The target is an Lrp/AsnC family transcriptional regulator from Desulfovibrionaceae, or possibly one domain of it. Its site is a face of beta strands bearing hydrophobic and aromatic side chains, bordered by loops and a helix that carry charges. The binder is an antibody Fv, numbered sequentially along each chain.

Target: MAIIGIILHTLKDKTDEVRAKVEATDDMQVYGLHEEKYLVVVGEMPSETLEKRLEKWEKTDGVLAVYTTYVNVEDEQD

Starting design: VH: EVKLEESGGGLVQPGGSMKLSCVASGFTDEPPLSNWVRQSPEKGLEWVAEILSVKGLRVTYYAESVKGRFTISSDKSKRSVYLQMNNLRAEDTGIYFCSLEKDDDDYWGQGTLVTVSS VL: QAVVTQESALTTSPGETVTLTCRSSTGAVTEKHNPNWVQEKPDHLFTGLIGGTSHRNPGVPARFSGSLIGDKAALTITGAQTDDEAIYFCALRYGQIIVFGGGTKLTVL

The two are predicted to dock like this:
Amino acid sequence: MAIIGIILHTLKDKTDEVRAKVEATDDMQVYGLHEEKYLVVVGEMPSETLEKRLEKWEKTDGVLAVYTTYVNVEDEQD
Amino acid sequence: EVKLEESGGGLVQPGGSMKLSCVASGFTDEPPLSNWVRQSPEKGLEWVAEILSVKGLRVTYYAESVKGRFTISSDKSKRSVYLQMNNLRAEDTGIYFCSLEKDDDDYWGQGTLVTVSS
Amino acid sequence: QAVVTQESALTTSPGETVTLTCRSSTGAVTEKHNPNWVQEKPDHLFTGLIGGTSHRNPGVPARFSGSLIGDKAALTITGAQTDDEAIYFCALRYGQIIVFGGGTKLTVL
């Protein structure tokens, strides 16, 4: 399992909806909100799924951009 | 009142290096989104680089034309955003502006001229 | 790479309503492109006008409005004034990258 940090840059009027979608996702957690539109999120997922997961968030209604801030794969088993 | 001042431009030969600075005043908190944009007579406005600064995290993105040659950075304590430009080319000539977003508001500096010529 | 297209020049008269458009080569412009409008006056004086499609920056007169019209982003000046003569750029975001249009030279006669 990789540990990832991301920032979701949201439309301001959609931030609550996007936050709810993140919180409904078992392997992701909201750690902060900045200027009502930058959600700081941490997730834990298999590293081979990361690209697909990021693309899904980029296509999510209310998400302008997805910024990857941190990826740690040291705990991942072969 | 918010004020942005760019500096560091000038004349440089192709292959040379130059560092631009943008000093921001009038903000209570660090702006989360900062950009360098350049203007030339032939190309108009062209986005160059972005730095996102949120909760101490920093993420950078670059236009393809400058990737690998330019580095955007920031220093919160100096209220400054920088653009390190290496391996400069004639097509990098232009007026370079910093642009900052804070609380959905967009702020621009007055620009600094970079001329890359032999 | 995406190309952002604007009218190269438009002419209007004081008191008239004029609309500038911003088109994306990739398809319809939506809120996800985060359309921004910037005004340039001499000597390279840039003022952010509109962000996030329709958010008017502080101090920008109410005659400026941003919207989506059909497949394009639009900047509308309702009751143009002579000091609105300027170059207007739109910028569209494609994820982490930003692309500017070529700018529209607005003449007010």
């Amino acid at each position: 399992m990789a540990i990832i940090g991301i920032i979701l840059h949201t439309l301001k009027d959609k931030t609550d909806e996007v936050r709810a979608k993140v919180e409904a996702t078992d392997d992701m957690q909201v750690y902060g909100l900045h200027e009502e539109k930058y959600l700081v999120v941490v997730g834990e997922m298999p590293s081979e799924t990361l690209e697909k997961r990021l693309e899904k968030w980029e296509k999510t209604d209310g998400v302008l951009a997805v910024y990857t801030t941190y990826v740690n794969v040291e705990d991942e088993q072969d | 009142e918010v004020k942005l001042e760019e500096s560091g431009g000038g004349l440089v030969q192709p292959g040379g290096s130059m560092k631009l600075s943008c000093v921001a005043s009038g903000f209570t908190d660090e702006p989360p989104l900062s950009n360098w944009v350049r203007q030339s007579p032939e190309k108009g406005l062209e986005w160059v680089a972005e730095i996102l600064s949120v909760k101490g995290l920093r993420v950078t993105y670059y236009a393809e034309s400058v990737k690998g040659r330019f580095t955007i950075s920031s220093d919160k304590s100096k209220r400054s955003v920088y653009l390190q430009m290496n391996n400069l080319r004639a097509e990098d000539t232009g007026i370079y502006f910093c642009s900052l977003e804070k609380d959905d508001d967009d702020y621009w500096g007055q620009g600094t001229l970079v001329t890359v010529s032999s | 790479q995406a190309v952002v297209t604007q009218e190269s020049a438009l002419t209007t008269s004081p008191g008239e309503t004029v609309t500038l458009t911003c088109r994306s080569s990739t398809g319809a412009v939506t809120e996800k492109h985060n359309p921004n409008w910037v005004q340039e006056k001499p000597d390279h004086l840039f003022t952010g006008l509109i962000g996030g499609t329709s958010h008017r920056n502080p101090g920008v007169p109410a005659r400026f409005s941003g919207s989506l019209i059909g497949d394009k982003a639009a900047l509308t000046i309702t009751g143009a004034q002579t000091d609105d003569e300027a170059i207007y750029f739109c910028a569209l975001r494609y994820g982490q990258i930003i692309v500017f249009g070529g700018g529209t030279k607005l003449t007010v006669l």

Nothing here is tested at the bench: structures and binding outcomes alike come from computation.

At the start, heavy-chain CDR-H2 covers target I7, Y38 and Y67, while CDR-H3 pairs charges with target K12, E35 and K37. The light-chain loops lie around target L11 and L64. Each design edits the incumbent, the best design so far, and is compared with it.

## Design 1

What happens with heavy-chain L33F+L57V?

Prediction: The pair comes out far behind, and the starting design stays. Heavy-chain L33, in CDR-H1, only grazes target Y38, while L57, in CDR-H2, rests on target I7 and T69. The edited antibody cannot be placed reliably on the target, so there are no new contacts to explain the loss or assign it to either edit.

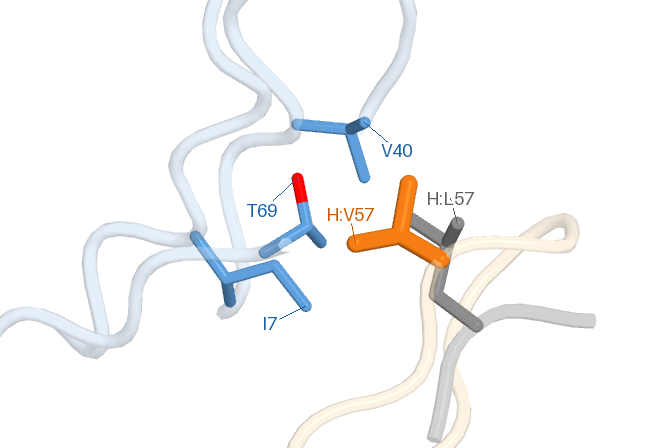
Heavy-chain L57V, with the old side chain gray, the new one orange, and target I7, V40 and T69 blue. Here and below, any dashes link polar atoms that lie close in one sampled model; the description keeps to bonds found in a majority of the models.

## Design 2

How does light-chain N34D+G95R fare?

Prediction: It is expected to enhance affinity and becomes the incumbent. Light-chain position 34, in CDR-L1, lies against target L64 both before and after. In CDR-L3, G95 hardly reaches target L64 and A65, whereas arginine extends to the target helix, lying along E58 and forming a salt bridge with it. CDR-H2 contacts also shift, with heavy-chain L57 trading target T69 for G5. The arginine's reach plausibly helps, but this comparison cannot separate the edits.

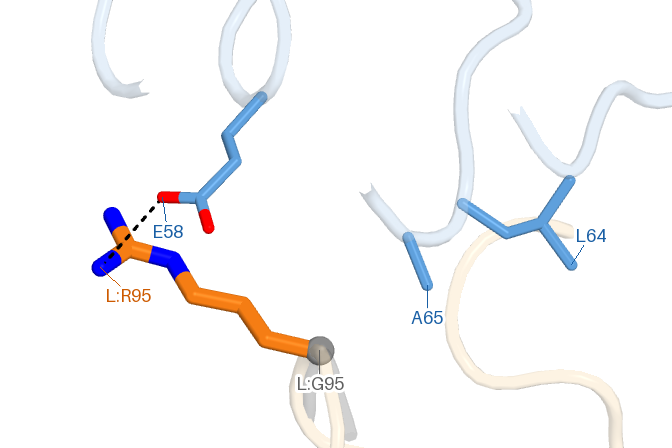
Light-chain G95R beside target E58, L64 and A65.

## Design 3

What does light-chain N57T do?

Prediction: The design comes out about level, and the incumbent stays. Neither asparagine nor threonine keeps a lasting contact with the target from this CDR-L2 position, which probably explains the indifference.

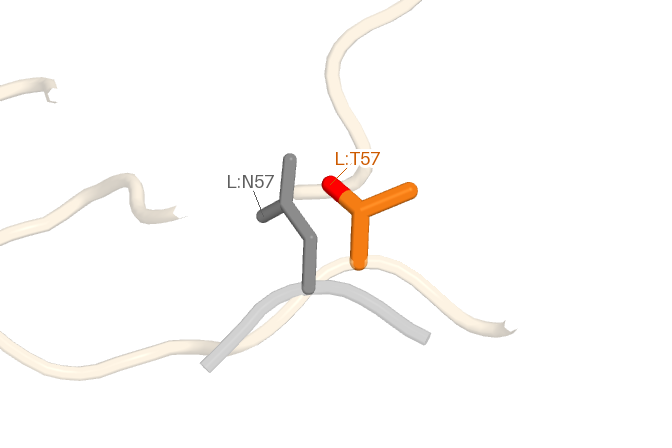
Light-chain N57T, with no target residue near enough to draw.

## Design 4

What follows from light-chain K32L?

Prediction: This edit is predicted to boost binding and is carried forward. The CDR-L1 lysine hydrogen-bonds to the backbone of target E58 and V63; leucine instead nestles against target L11, G62 and L64. That nonpolar patch likely suits a hydrocarbon side chain better than a charged one. Meanwhile, light-chain R95 exchanges its salt bridge with target E58 for a hydrogen bond to that residue's backbone.

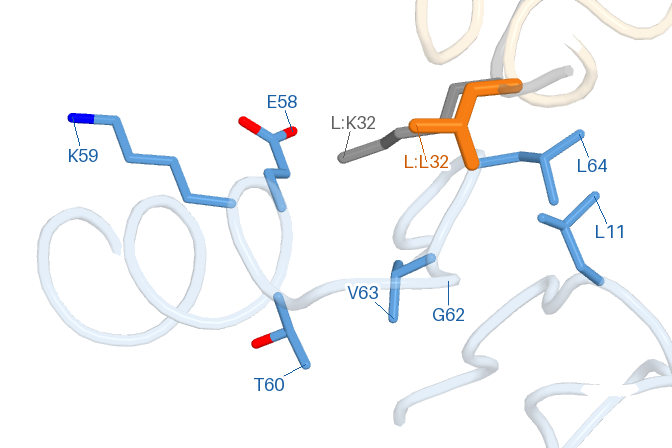
Light-chain K32L among target L11, E58, G62, V63 and L64.

## Design 5

What if light-chain R95G restores the starting residue?

Prediction: The reversion is inferior by the score, so arginine stays. Glycine gives up the packing and backbone hydrogen bond at target E58 and merely brushes target L64 and A65. Heavy-chain L57 and V59 lose contacts too. This edit isolates light-chain R95 and supports its value in the incumbent, while the contribution of light-chain D34 remains unknown.

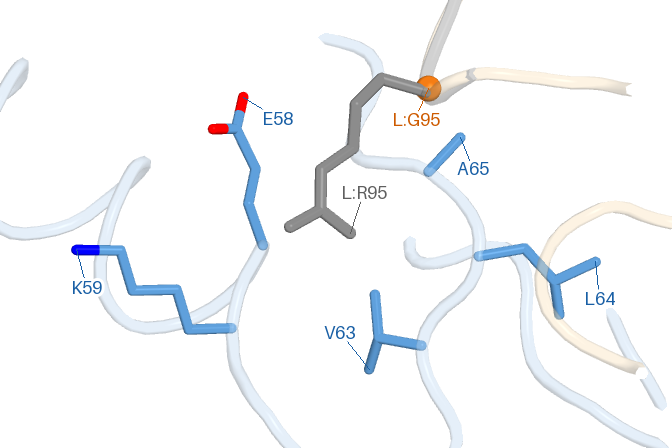
Light-chain R95G near target E58, L64 and A65.

## Design 6

Where does heavy-chain L52F+D103P land?

Prediction: It is expected to reduce affinity sharply and is dropped. In the incumbent, heavy-chain L52 sits against target I7, Y38 and Y67, and heavy-chain D103 makes a backbone hydrogen bond to target E35, despite their like charges. No dependable bound structure emerges after the edits. Phenylalanine might crowd the strands, or proline might distort CDR-H3, but neither can be singled out.

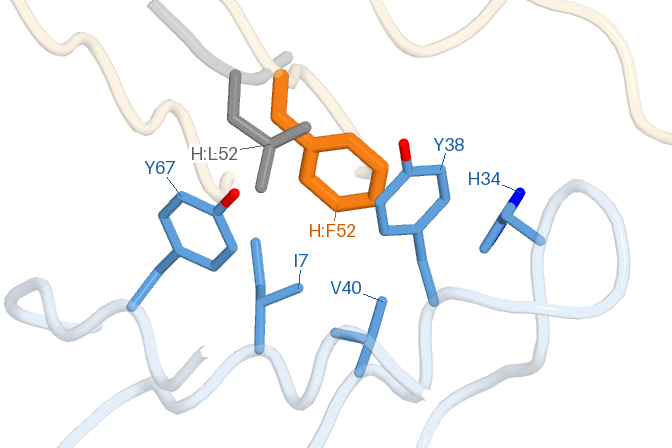
Heavy-chain L52F facing target I7, Y38 and Y67.

## Design 7

How does light-chain L32S compare?

Prediction: Serine comes out behind, and leucine is kept. Where leucine covers target L11, G62 and L64, the small polar serine only skims the two target leucines, presumably forfeiting hydrophobic packing.

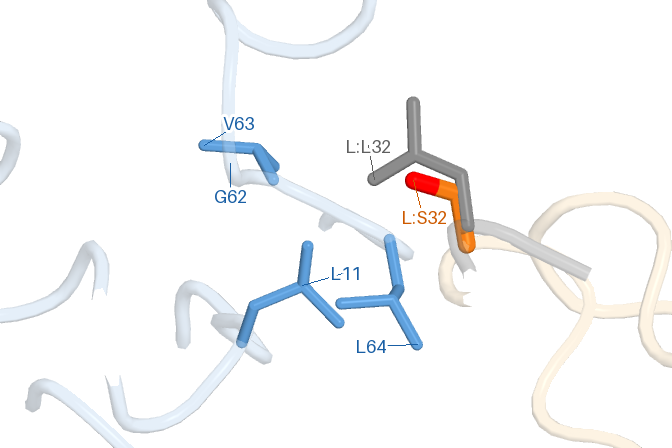
Light-chain L32S beside target L11, G62 and L64.

## Design 8

What is the effect of light-chain R95T?

Prediction: Threonine is predicted to diminish binding, so the incumbent holds. Arginine's packing and backbone hydrogen bond at target E58 give way to glancing contact with target L64, A65 and Y67. Threonine can form hydrogen bonds too, but seems too short to reach the helix.

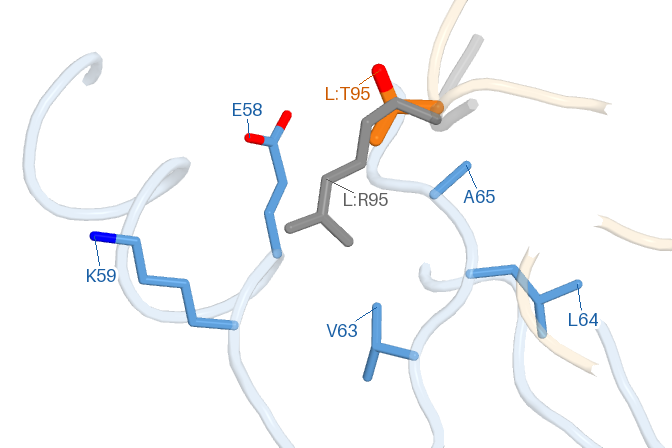
Light-chain R95T near target E58, L64 and A65.

## Design 9

What comes of heavy-chain L57R?

Prediction: By the score, this design is inferior, and it is set aside. Leucine lies over target G5 and I7; arginine leaves them for target T69, and heavy-chain V59 loses touch with target T68. A long, charged side chain is probably a poor match for this nonpolar stretch of strand.

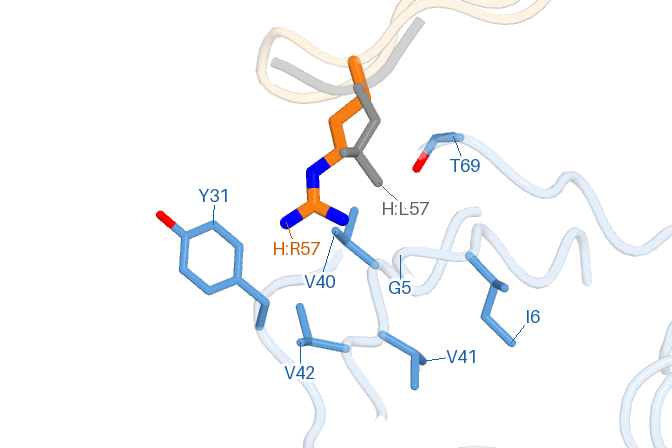
Heavy-chain L57R with target G5, V40 and T69.

## Design 10

How does heavy-chain D104P turn out?

Prediction: It falls far behind in the prediction, and aspartate stays. This CDR-H3 aspartate forms salt bridges with target K12 and K37, whereas proline has no stable contact. Neighboring heavy-chain D103 picks up a salt bridge to target K12 and leans on K37, apparently without making up the difference. The lost charge pairing is a likely cause, although proline may also constrain the loop.

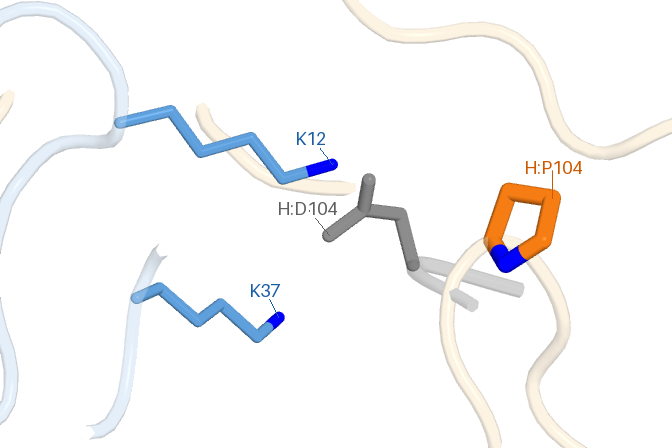
Heavy-chain D104P beside target K12 and K37.

## Design 11

What about heavy-chain V54I+V59K?

Prediction: Together they are expected to reduce affinity, and both valines remain. At heavy-chain 54, isoleucine keeps target I7, H34 and Y38 but loses V40. At heavy-chain 59, valine's packing along target Y67, T68 and T69 becomes lysine's contact with Y67 and hydrogen bond to the T68 backbone. Heavy-chain E50 also loses its hydrogen bond to target Y67, and heavy-chain L52 parts from target I7 and Y38. CDR-H2 may sit less snugly, through either edit or both.

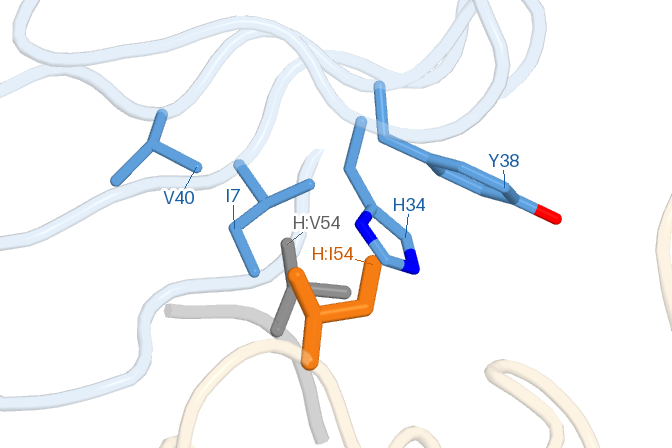
Heavy-chain V54I among target I7, H34, Y38 and V40.

## Design 12

Where does light-chain R95H stand?

Prediction: It is roughly equal by the score, so arginine is retained. Histidine still rests on target E58, and it hydrogen-bonds to the backbone of target L64 instead of E58. This suggests that reach plus a backbone hydrogen bond matters more here than arginine itself.

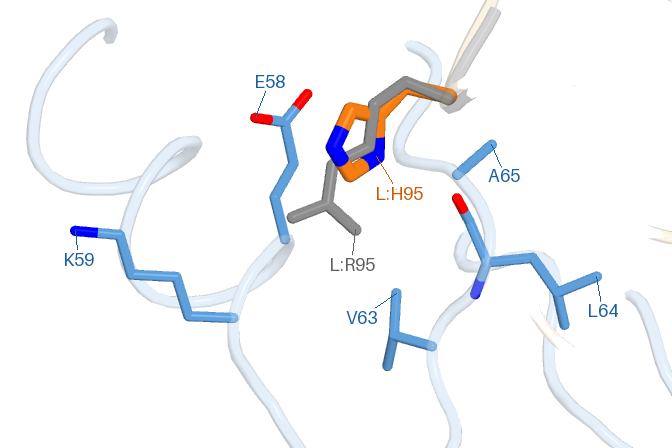
Light-chain R95H near target E58, V63 and L64.

## Design 13

What does light-chain L32A bring?

Prediction: Alanine is predicted to diminish binding and is not kept. Like serine, it scarcely meets target L11 and L64 and loses G62. Being nonpolar appears insufficient without the bulk to cover the patch.

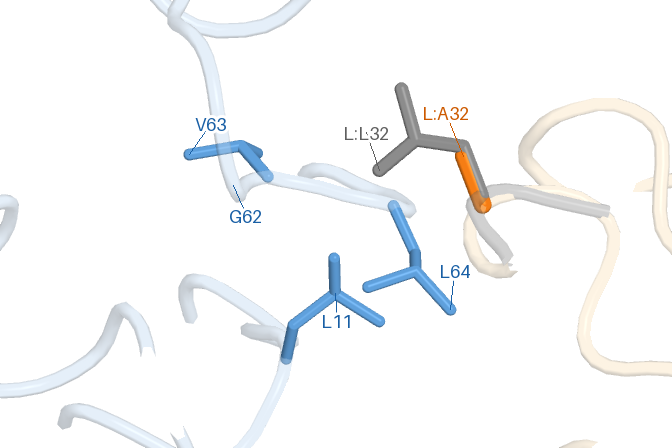
Light-chain L32A beside target L11, G62 and L64.

## Design 14

How does heavy-chain L52V fare?

Prediction: Valine comes out ahead, giving a new incumbent. The shorter side chain keeps target Y67 but releases I7 and Y38. Around it, heavy-chain L33 settles on target Y38, and heavy-chain framework residue Y61 hydrogen-bonds to the target T68 backbone, while heavy-chain E50 loses its bond to target Y67. Valine's own contacts do not explain the gain; its smaller size may let its neighbors fit better.

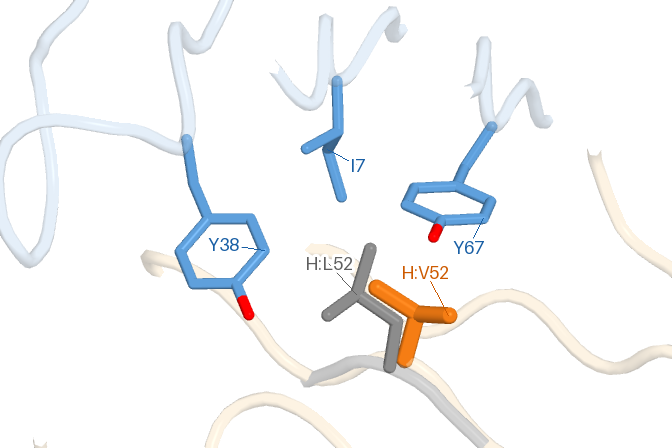
Heavy-chain L52V facing target I7, Y38 and Y67.

## Design 15

What happens with heavy-chain L57T + light-chain R95F?

Prediction: The pair is inferior by the score, leaving the incumbent in place. Threonine keeps target I7 but swaps G5 for T69. Phenylalanine still lies against target E58, yet its ring cannot supply the hydrogen bonds that arginine now makes to the backbone of target E58, V63 and L64. Heavy-chain V59 also slips off target Y67. Either edit could account for the decline.

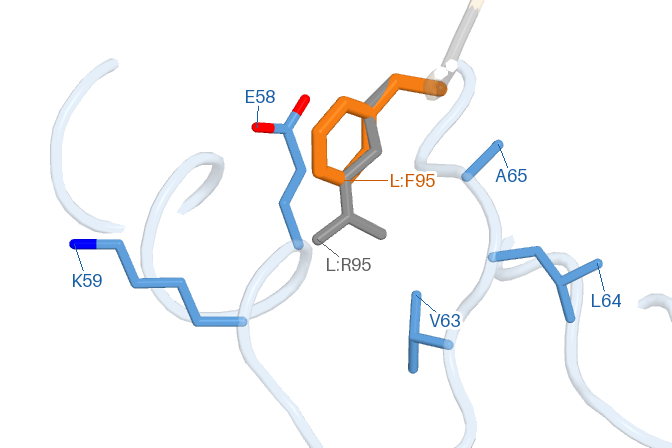
Light-chain R95F near target E58, V63 and L64.

## What this target wants

The best design overall is Design 14, which carries heavy-chain L52V and light-chain K32L+N34D+G95R. It comes out far ahead of the start in the prediction, with a confidently modelled interface.

Final design: VH: EVKLEESGGGLVQPGGSMKLSCVASGFTDEPPLSNWVRQSPEKGLEWVAEIVSVKGLRVTYYAESVKGRFTISSDKSKRSVYLQMNNLRAEDTGIYFCSLEKDDDDYWGQGTLVTVSS VL: QAVVTQESALTTSPGETVTLTCRSSTGAVTELHDPNWVQEKPDHLFTGLIGGTSHRNPGVPARFSGSLIGDKAALTITGAQTDDEAIYFCALRYRQIIVFGGGTKLTVL

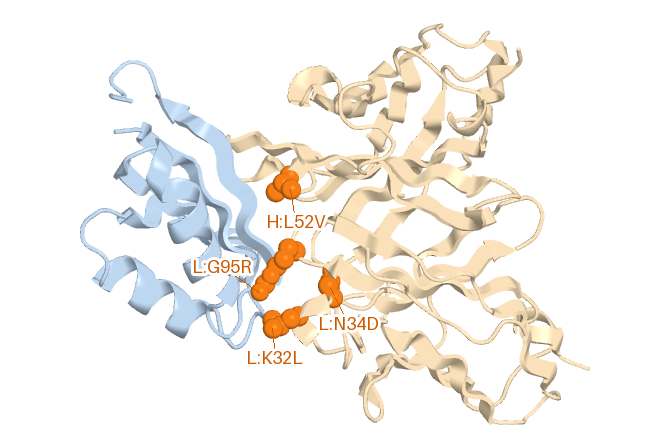
The whole final complex, with the target pale blue, the binder pale orange, and side chains that differ from the start as orange spheres.

Over the target's strands, the predictions favor modest aliphatic side chains in CDR-H2: heavy-chain V52 and V59 against target Y67, heavy-chain V54 against target I7, H34 and Y38, and heavy-chain L57 over target G5 and I7. At the charged edge, they favor an acidic heavy-chain D104 paired with target K12 and K37. Heavy-chain E101 and K102 add salt bridges to target K37 and E35, though no edit probes them.

In the light chain, the predictions favor a leucine-sized hydrophobic residue at 32, covering target L11 and L64. At light-chain 95 they favor a side chain that both reaches target E58 and hydrogen-bonds to the nearby backbone, as arginine and histidine do.

They disfavor small or charged residues at light-chain 32, short ones at light-chain 95, arginine at heavy-chain 57 and proline at heavy-chain 104. Phenylalanine at heavy-chain 33 or 52 and proline at heavy-chain 103 also warrant caution, although each appears only alongside another edit.